# Fitting a nanobody to a CesT family chaperone

The starting design is a 112-residue nanobody (VHH) that has no reliably predicted way of sitting on its target, a CesT family type III secretion system chaperone from Erwiniaceae. Every structure and every effect on binding described here is computed, and none is measured.

Target sequence: MAASNALKNLLMPLLQAPGEAAPALEDSDSYTLSLSQDLLLELSETPQEFLTVSCLLDIPQERYDEWETLAILLQSNLLGMEHPPIITGLLIEQKKVILWTRQPFVVMDTQSMKVLVERFARQAEHVQAWLLESVETESVEE

Starting nanobody: EVQLVESGGGLVQAGGSLRLSCVASGIIESFDNMAWYRQPPGNERDWVATIFVRSTFYADSVKGRFTVSRDNAKNTLYLQMNSLEPEDTATYYCWDSEDNIWGQGTLVTVSS

Modelled complex:
């Protein structure tokens, strides 16, 4: 199997100036970018020839139990999404929310990669902050 | 029309520390994607450190001694240089990836 450097090739121009010595970045099928709130953005070639960007978010149990929270997460996947779409999913066993997108490398370049990563990061931080907000619930039944 | 201005260079003894600043003027949409390079006297420019989004990357020769950071409120990129060695003597340049913009450089001289 021929090794693919597509992910590294898209990432490297964001890390180095043109015509300068390349940073010593290890070859890898995945790289991790740190976001605020201890979030980790994973960029990977999975499956081969595809860029996958993903981020796992924490969801407090009381938010997880709230049908309205889950309904809003589902609404984020509607047909009016910006391209490339960022998909919201639920990992039931882990009780995690996952944001992810997948694009063939052939349609990506350095600029679209930069725009996607920035947009993904902003959305992940926004959704995580929203999930951590207190649930507006009265403890008194009516 | 974005400009980058480095400062903070100077003469320091081996083992000492310096903090470099790179102030961006104008609007930079990609401030998160910035790097430090250095050009030793008589040599080609070498990569030192990069900040991408919030992740940082370092050349092996400076890892553990240098720290890149950013203050978004001041549009400023920093390079904290500790445990300086004479081999760190160079003109240090700030680079922004969005428009391939370079600063004018700030000279760091480390005496033995």
């Amino acid at each position: 199997m021929a090794a693919s450097n597509a992910l590294k090739n898209l990432l490297m121009p964001l890390l180095q100036a043109p015509g300068e010595a390349a940073p010593a970045l290890e070859d890898s099928d995945s790289y991790t970018l740190s976001l605020s709130q201890d979030l980790l953005l994973e960029l990977s070639e999975t499956p081969q020839e595809f860029l996958t960007v993903s981020c796992l978010l924490d969801i407090p149990q009381e938010r997880y139990d709230e049908w309205e929270t889950l309904a809003i997460l589902l609404q984020s996947n509607l047909l009016g999404m910006e391209h490339p779409p960022i998909i919201t999913g639920l990992l039931i066993e882990q009780k995690k929310v996952i944001l992810w997108t997948r694009q063939p490398f052939v349609v990506m370049d350095t600029q679209s990669m930069k725009v996607l990563v920035e947009r993904f990061a902003r959305q992940a931080e926004h959704v995580q902050a929203w999930l951590l907000e207190s649930v507006e619930t009265e403890s008194v039944e009516e | 029309e974005v400009q980058l201005v480095e400062s903070g260079g100077g003469l320091v003894q081996a083992g000492g520390s310096l903090r470099l600043s790179c102030v961006a003027s104008g609007i930079i949409e990609s401030f998160d994607n910035m790097a430090w390079y250095r050009q030793p006297p008589g040599n080609e420019r070498d990569w030192v450190a990069t900040i991408f989004v919030r992740s940082t990357f370092y050349a092996d020769s400076v890892k553990g001694r240098f720290t890149v950071s950013r203050d978004n409120a001041k549009n400023t990129l920093y390079l904290q240089m500790n445990s300086l060695e004479p081999e760190d003597t160079a003109t240090y340049y700030c680079w922004d990836s969005e428009d391939n913009i370079w600063g004018q450089g700030t000279l760091v001289t480390v005496s033995s």

Residues are numbered sequentially along each chain, with no antibody numbering scheme. Mutations are always in the nanobody, and each design is made from and compared with the current lead, the best design so far.

## Across the binding loops

What happens when R54Y in CDR2 is combined with N100F in CDR3? The pair is predicted to impair binding. Both mutations replace polar side chains with aromatic rings, but neither this design nor the start can be placed reliably, so contacts cannot explain the loss.

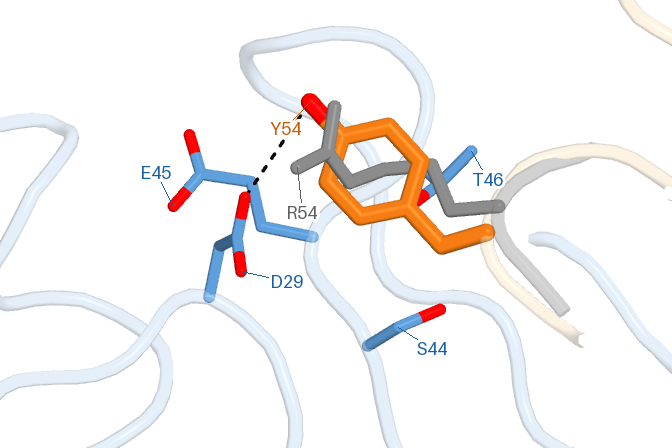
R54Y near target D29, S44, E45 and T46, with the earlier binder laid onto the new pose, the old side chain gray, the new one orange and target residues blue. The close-ups each come from a single predicted structure, whose polar contacts are dashed; the text counts only contacts that most of the models share.

How does N100F do alone? It too is computed to be unfavorable. The pose remains uncertain, but exchanging this amide for a phenyl ring evidently carries a cost without R54Y.

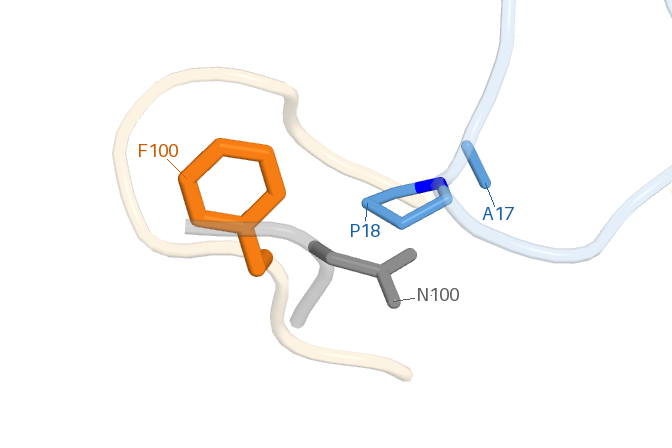
N100F beside target A17 and P18.

What about S55N in CDR2? Predicted binding is reduced. A small hydroxyl side chain becomes a longer amide, with no dependable pose to show why that matters.

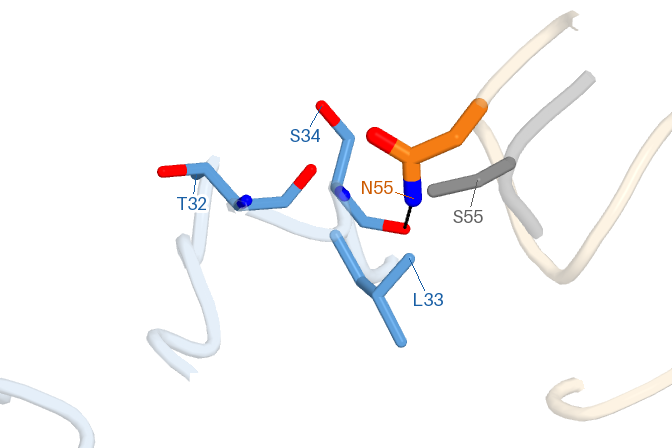
S55N beside target T32, L33 and S34.

What follows from E29K in CDR1 with W95M in CDR3? Together they are expected to reduce affinity. One reverses a charge and the other replaces a broad ring with a flexible chain. The placement is still unresolved, and their effects cannot be separated.

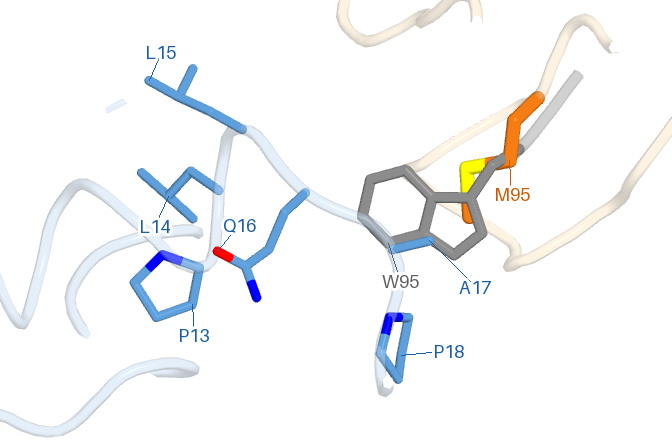
W95M with target residues P13 through P18.

What does N33T do in CDR1? It is predicted to improve binding greatly, and this design becomes the current lead. The nanobody now takes a defined pose, in which its T33 hydrogen-bonds to the backbone of target L14 and rests against target L15. Threonine carries both a hydroxyl and a methyl group, which may suit a spot where polar backbone lies beside leucine side chains.

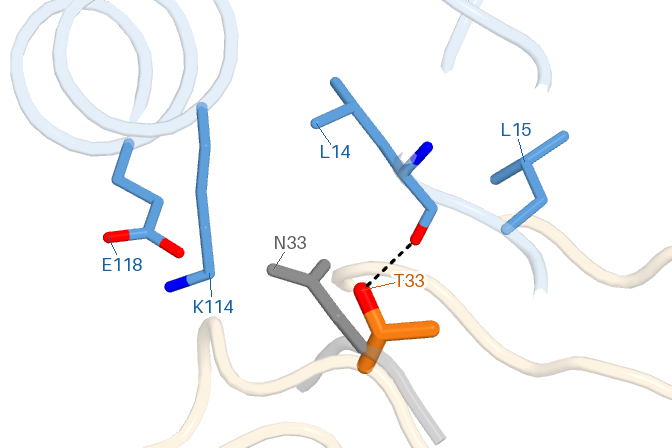
N33T among target L14, L15, K114 and E118.

Does shortening a CDR3 acid with E98D matter? Predicted binding is about the same, and the mutation is not kept. Neither acid makes lasting contact with the target. Nanobody Y37 gains a hydrogen bond to the backbone of target A21, without evident benefit.

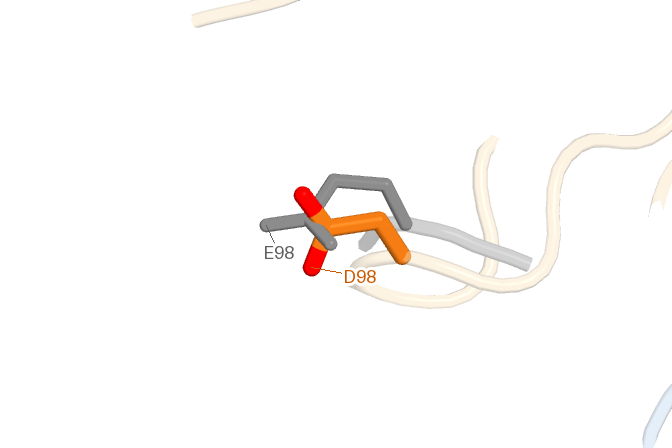
E98D, with no target residue near enough to be drawn.

## CDR2 and the target's strand and loop

How does the lead respond to F57K with N100T? The combination is computed to be unfavorable. Nanobody F57 lies against target L15 and L25. In a shifted pose, K57 instead forms a salt bridge with target E20, touches A22 and hydrogen-bonds to the L15 backbone. Nanobody T100 loses the contact that N100 has with target P18, and T33 leaves target L15. The new polar contacts, including a salt bridge from nanobody D32 to target K114, may not repay the lost packing.

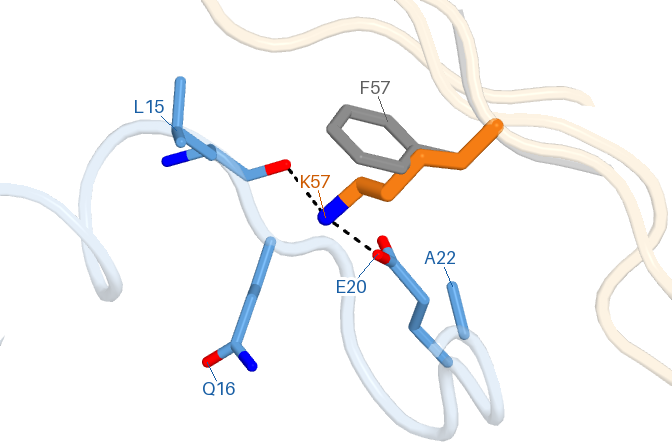
F57K near target L15, Q16, E20 and A22, with the earlier binder laid onto the new pose.

What if tyrosines are introduced through S55Y and F57Y? Predicted binding is sharply reduced. In the lead, S55 touches target L33 and hydrogen-bonds to the S34 backbone, while nanobody F57 meets target L15 and L25. The new design has no reliable pose. Crowding at 55 or a hydroxyl among leucines at 57 could be responsible.

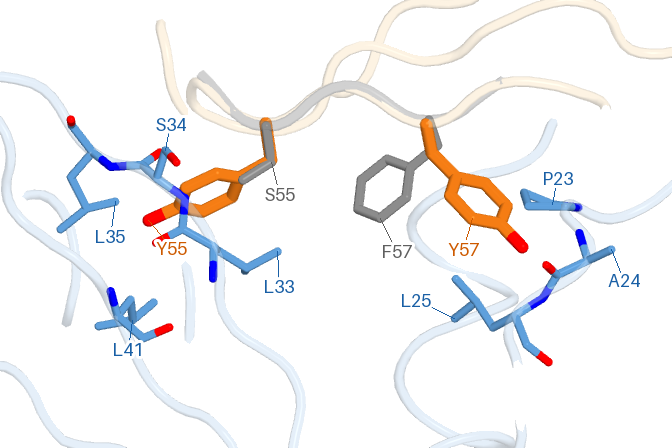
S55Y and F57Y laid onto the earlier design's pose, near target L25, L33, S34 and L35.

What is the effect of R54Q? Predicted binding is essentially unchanged, so the lead stays. Like the arginine, Q54 forms a backbone-to-backbone hydrogen bond with target S34 and lies along S34 and L35. It loses target S36, while nanobody F57 gains target L33. The positive charge appears dispensable in this pose.

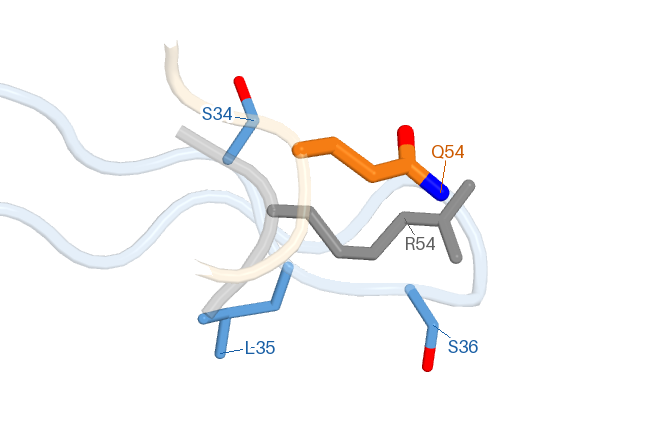
R54Q alongside target S34, L35 and S36.

And R54Y together with S55N? The pair is computed to be roughly neutral and is not carried forward. Nanobody Y54 still lies along target S34, L35 and S36, though its backbone hydrogen bond is gone. Nanobody N55 keeps serine's contacts with target L33 and the S34 backbone. S55N alone is unfavorable in the starting design, so its effect seems to depend on context.

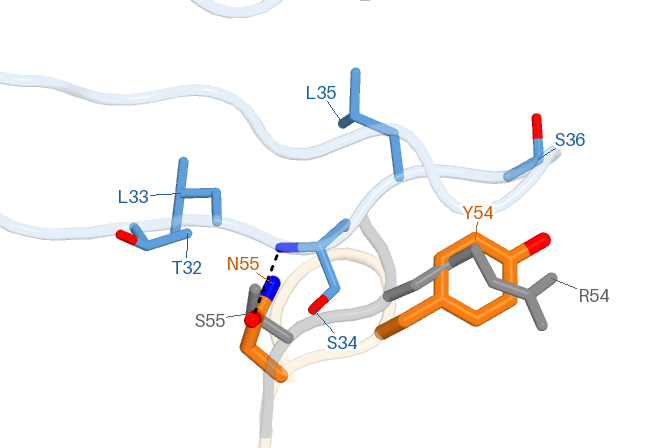
R54Y and S55N with target residues T32 through S36.

What does F57I do? It is expected to enhance affinity greatly, giving a new lead that carries N33T and F57I. Where the phenyl ring touches target L15 and L25, isoleucine touches L25 and L33. The pose shifts: nanobody T33 leaves target L14 and L15 to hydrogen-bond with K114, nanobody Y37 bonds to the target L15 backbone, and nanobody R45 reaches target E20. A smaller, branched side chain may preserve hydrophobic packing while letting the whole nanobody settle more favorably.

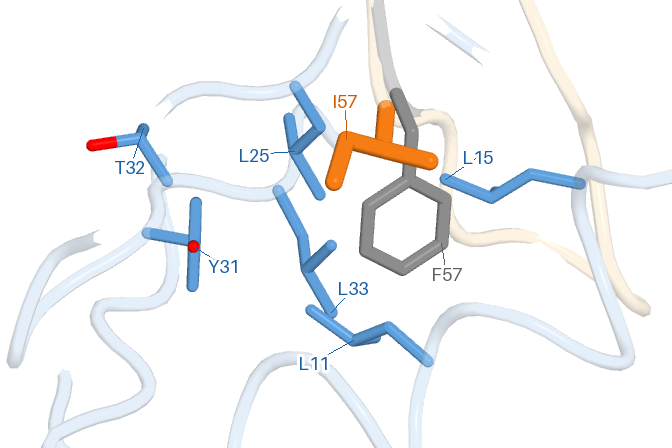
F57I near target L11, L15, L25 and L33, with the earlier binder laid onto the new pose.

## Around the target's helices and adjoining loop

What comes of I28D in CDR1 with S97H in CDR3? The pair is predicted to improve binding, and both mutations join the lead. Position 28 has no persistent target contact before or after. Nanobody S97 has none either, but H97 hydrogen-bonds to the backbone of target P13 and leans on L14. The histidine's reach and polar ring offer a plausible explanation, although no design separates it from I28D.

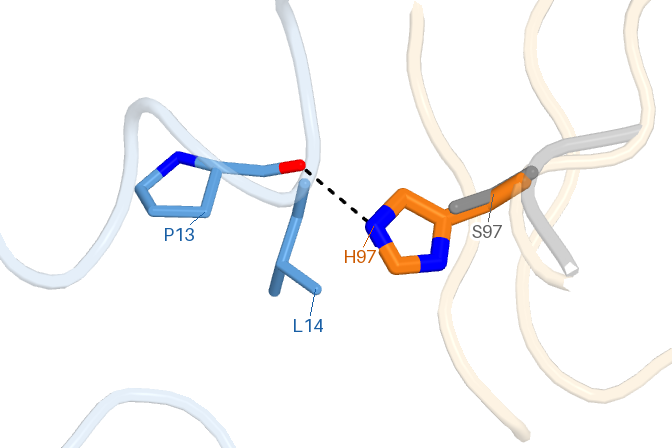
S97H beside target P13 and L14.

How do T50E and A59R fare in CDR2? They are computed to be strongly unfavorable. Nanobody T50 hydrogen-bonds to the target L14 backbone and sits against L14 and L15, whereas E50 keeps only the L15 contact. Position 59 merely grazes target A24 with either side chain. Nanobody D32 and F52 also lose their contacts with target K114. A carboxylate cannot donate a hydrogen bond as threonine can and is costly to bury among leucines, which may explain the result.

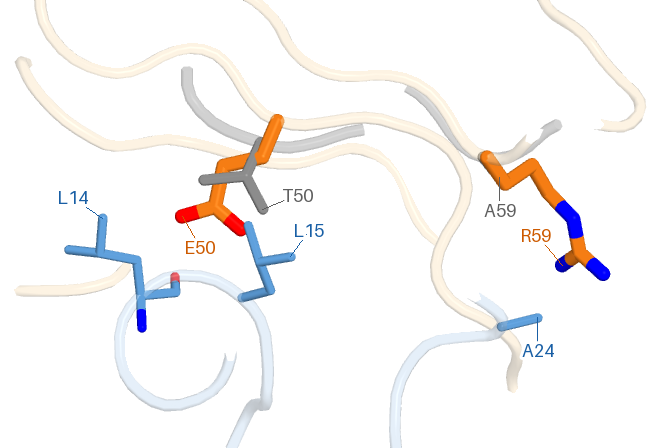
T50E and A59R with target L14, L15 and A24.

What happens with T33V? Predicted binding is reduced. Valine has nearly the shape of threonine, with a methyl in place of the hydroxyl. It touches target L14 but gives up the hydrogen bond to target K114, suggesting that the hydroxyl is worth more here than extra hydrophobic contact.

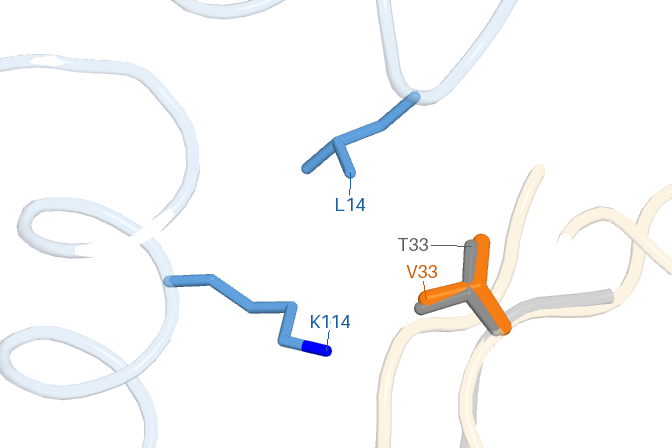
T33V with target L14 and K114.

What if T50E is paired with N100G? This design is expected to reduce affinity severely. The lead rests T50 on target L14 and L15 and its N100 on target P18, but the mutant cannot be placed with confidence. Both designs containing T50E fare poorly, which casts suspicion on the glutamate, though losing the side chain at 100 may contribute.

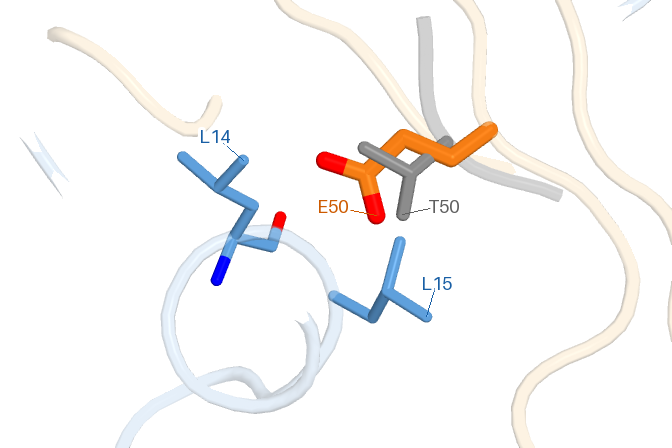
T50E beside target L14 and L15.

How does W95V affect the lead? It is predicted to impair binding greatly. The tryptophan lies against A17 and P18 in the target's loop, while valine makes no lasting contact. Nanobody H97 gains contacts with target Q16 and A17, but nanobody T50 loses target L14 and nanobody R45 loses its packing against target E20. Valine is probably too short to support the loop, and the effect seems to spread across the interface.

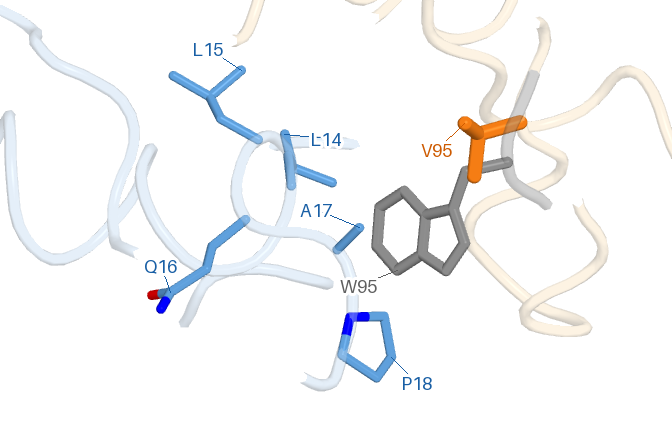
W95V with target residues L14 through P18.

What do F52L and S55R do together? Predicted binding is greatly reduced, and no dependable pose remains. In the lead, F52 nestles among target L14, L33, K114 and V117, and nanobody S55 touches target L33. Leucine may underfill that pocket, or arginine may crowd the strand, but the pair does not distinguish these explanations.

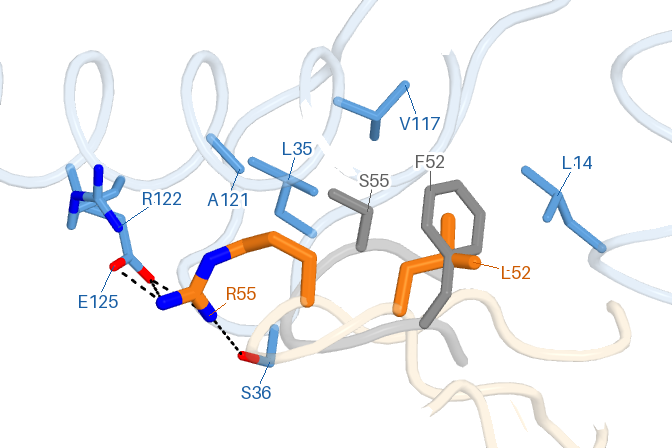
F52L and S55R near target L14, L35, V117, A121 and E125.

## The assembled interface

The best design overall carries I28D, N33T, F57I and S97H. Its predicted binding is far better than that of the start, and its interface is modelled with confidence.

Final nanobody: EVQLVESGGGLVQAGGSLRLSCVASGIDESFDTMAWYRQPPGNERDWVATIFVRSTIYADSVKGRFTVSRDNAKNTLYLQMNSLEPEDTATYYCWDHEDNIWGQGTLVTVSS

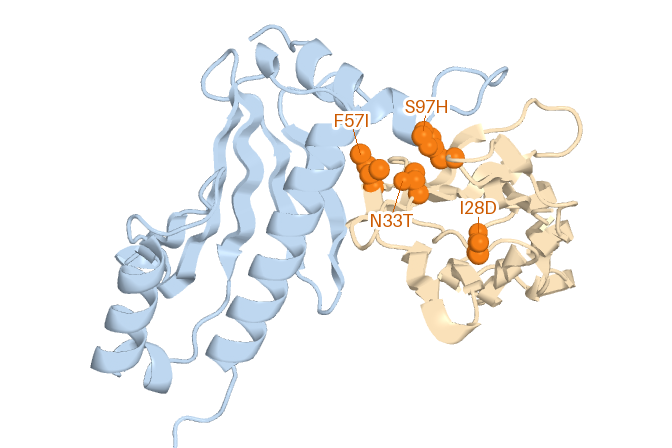
The whole final complex, with the target pale blue, the nanobody pale orange and the side chains that differ from the start as orange spheres.

## What this target wants from a binder

The predictions favor hydrophobic side chains fitted to the target's L14, L15, L25 and L33, surrounded by hydrogen bonds to its backbone. The clearest preferences come from single mutations in the nanobody. Position 33 favors threonine, whose hydroxyl reaches target K114. Position 57 favors compact isoleucine over phenylalanine, and position 95 favors broad tryptophan over valine against target A17 and P18.

Paired mutations give less direct support for a small hydroxyl side chain at nanobody position 50, an aromatic ring at 52, and histidine at 97 alongside aspartate at 28. Framework residues Y37, R45, W47 and W102 also meet the target, though none is varied. Nanobody position 54 tolerates substitution in the earlier pose, but R54 forms salt bridges with target E118 and E125 in the final one, so that tolerance may not carry over.

The predictions argue against removing the hydroxyl at 33 or the large ring at 95. More tentatively, they disfavor a charge at 50 or 57, a bulky residue at 55, and replacing N100 beside target P18.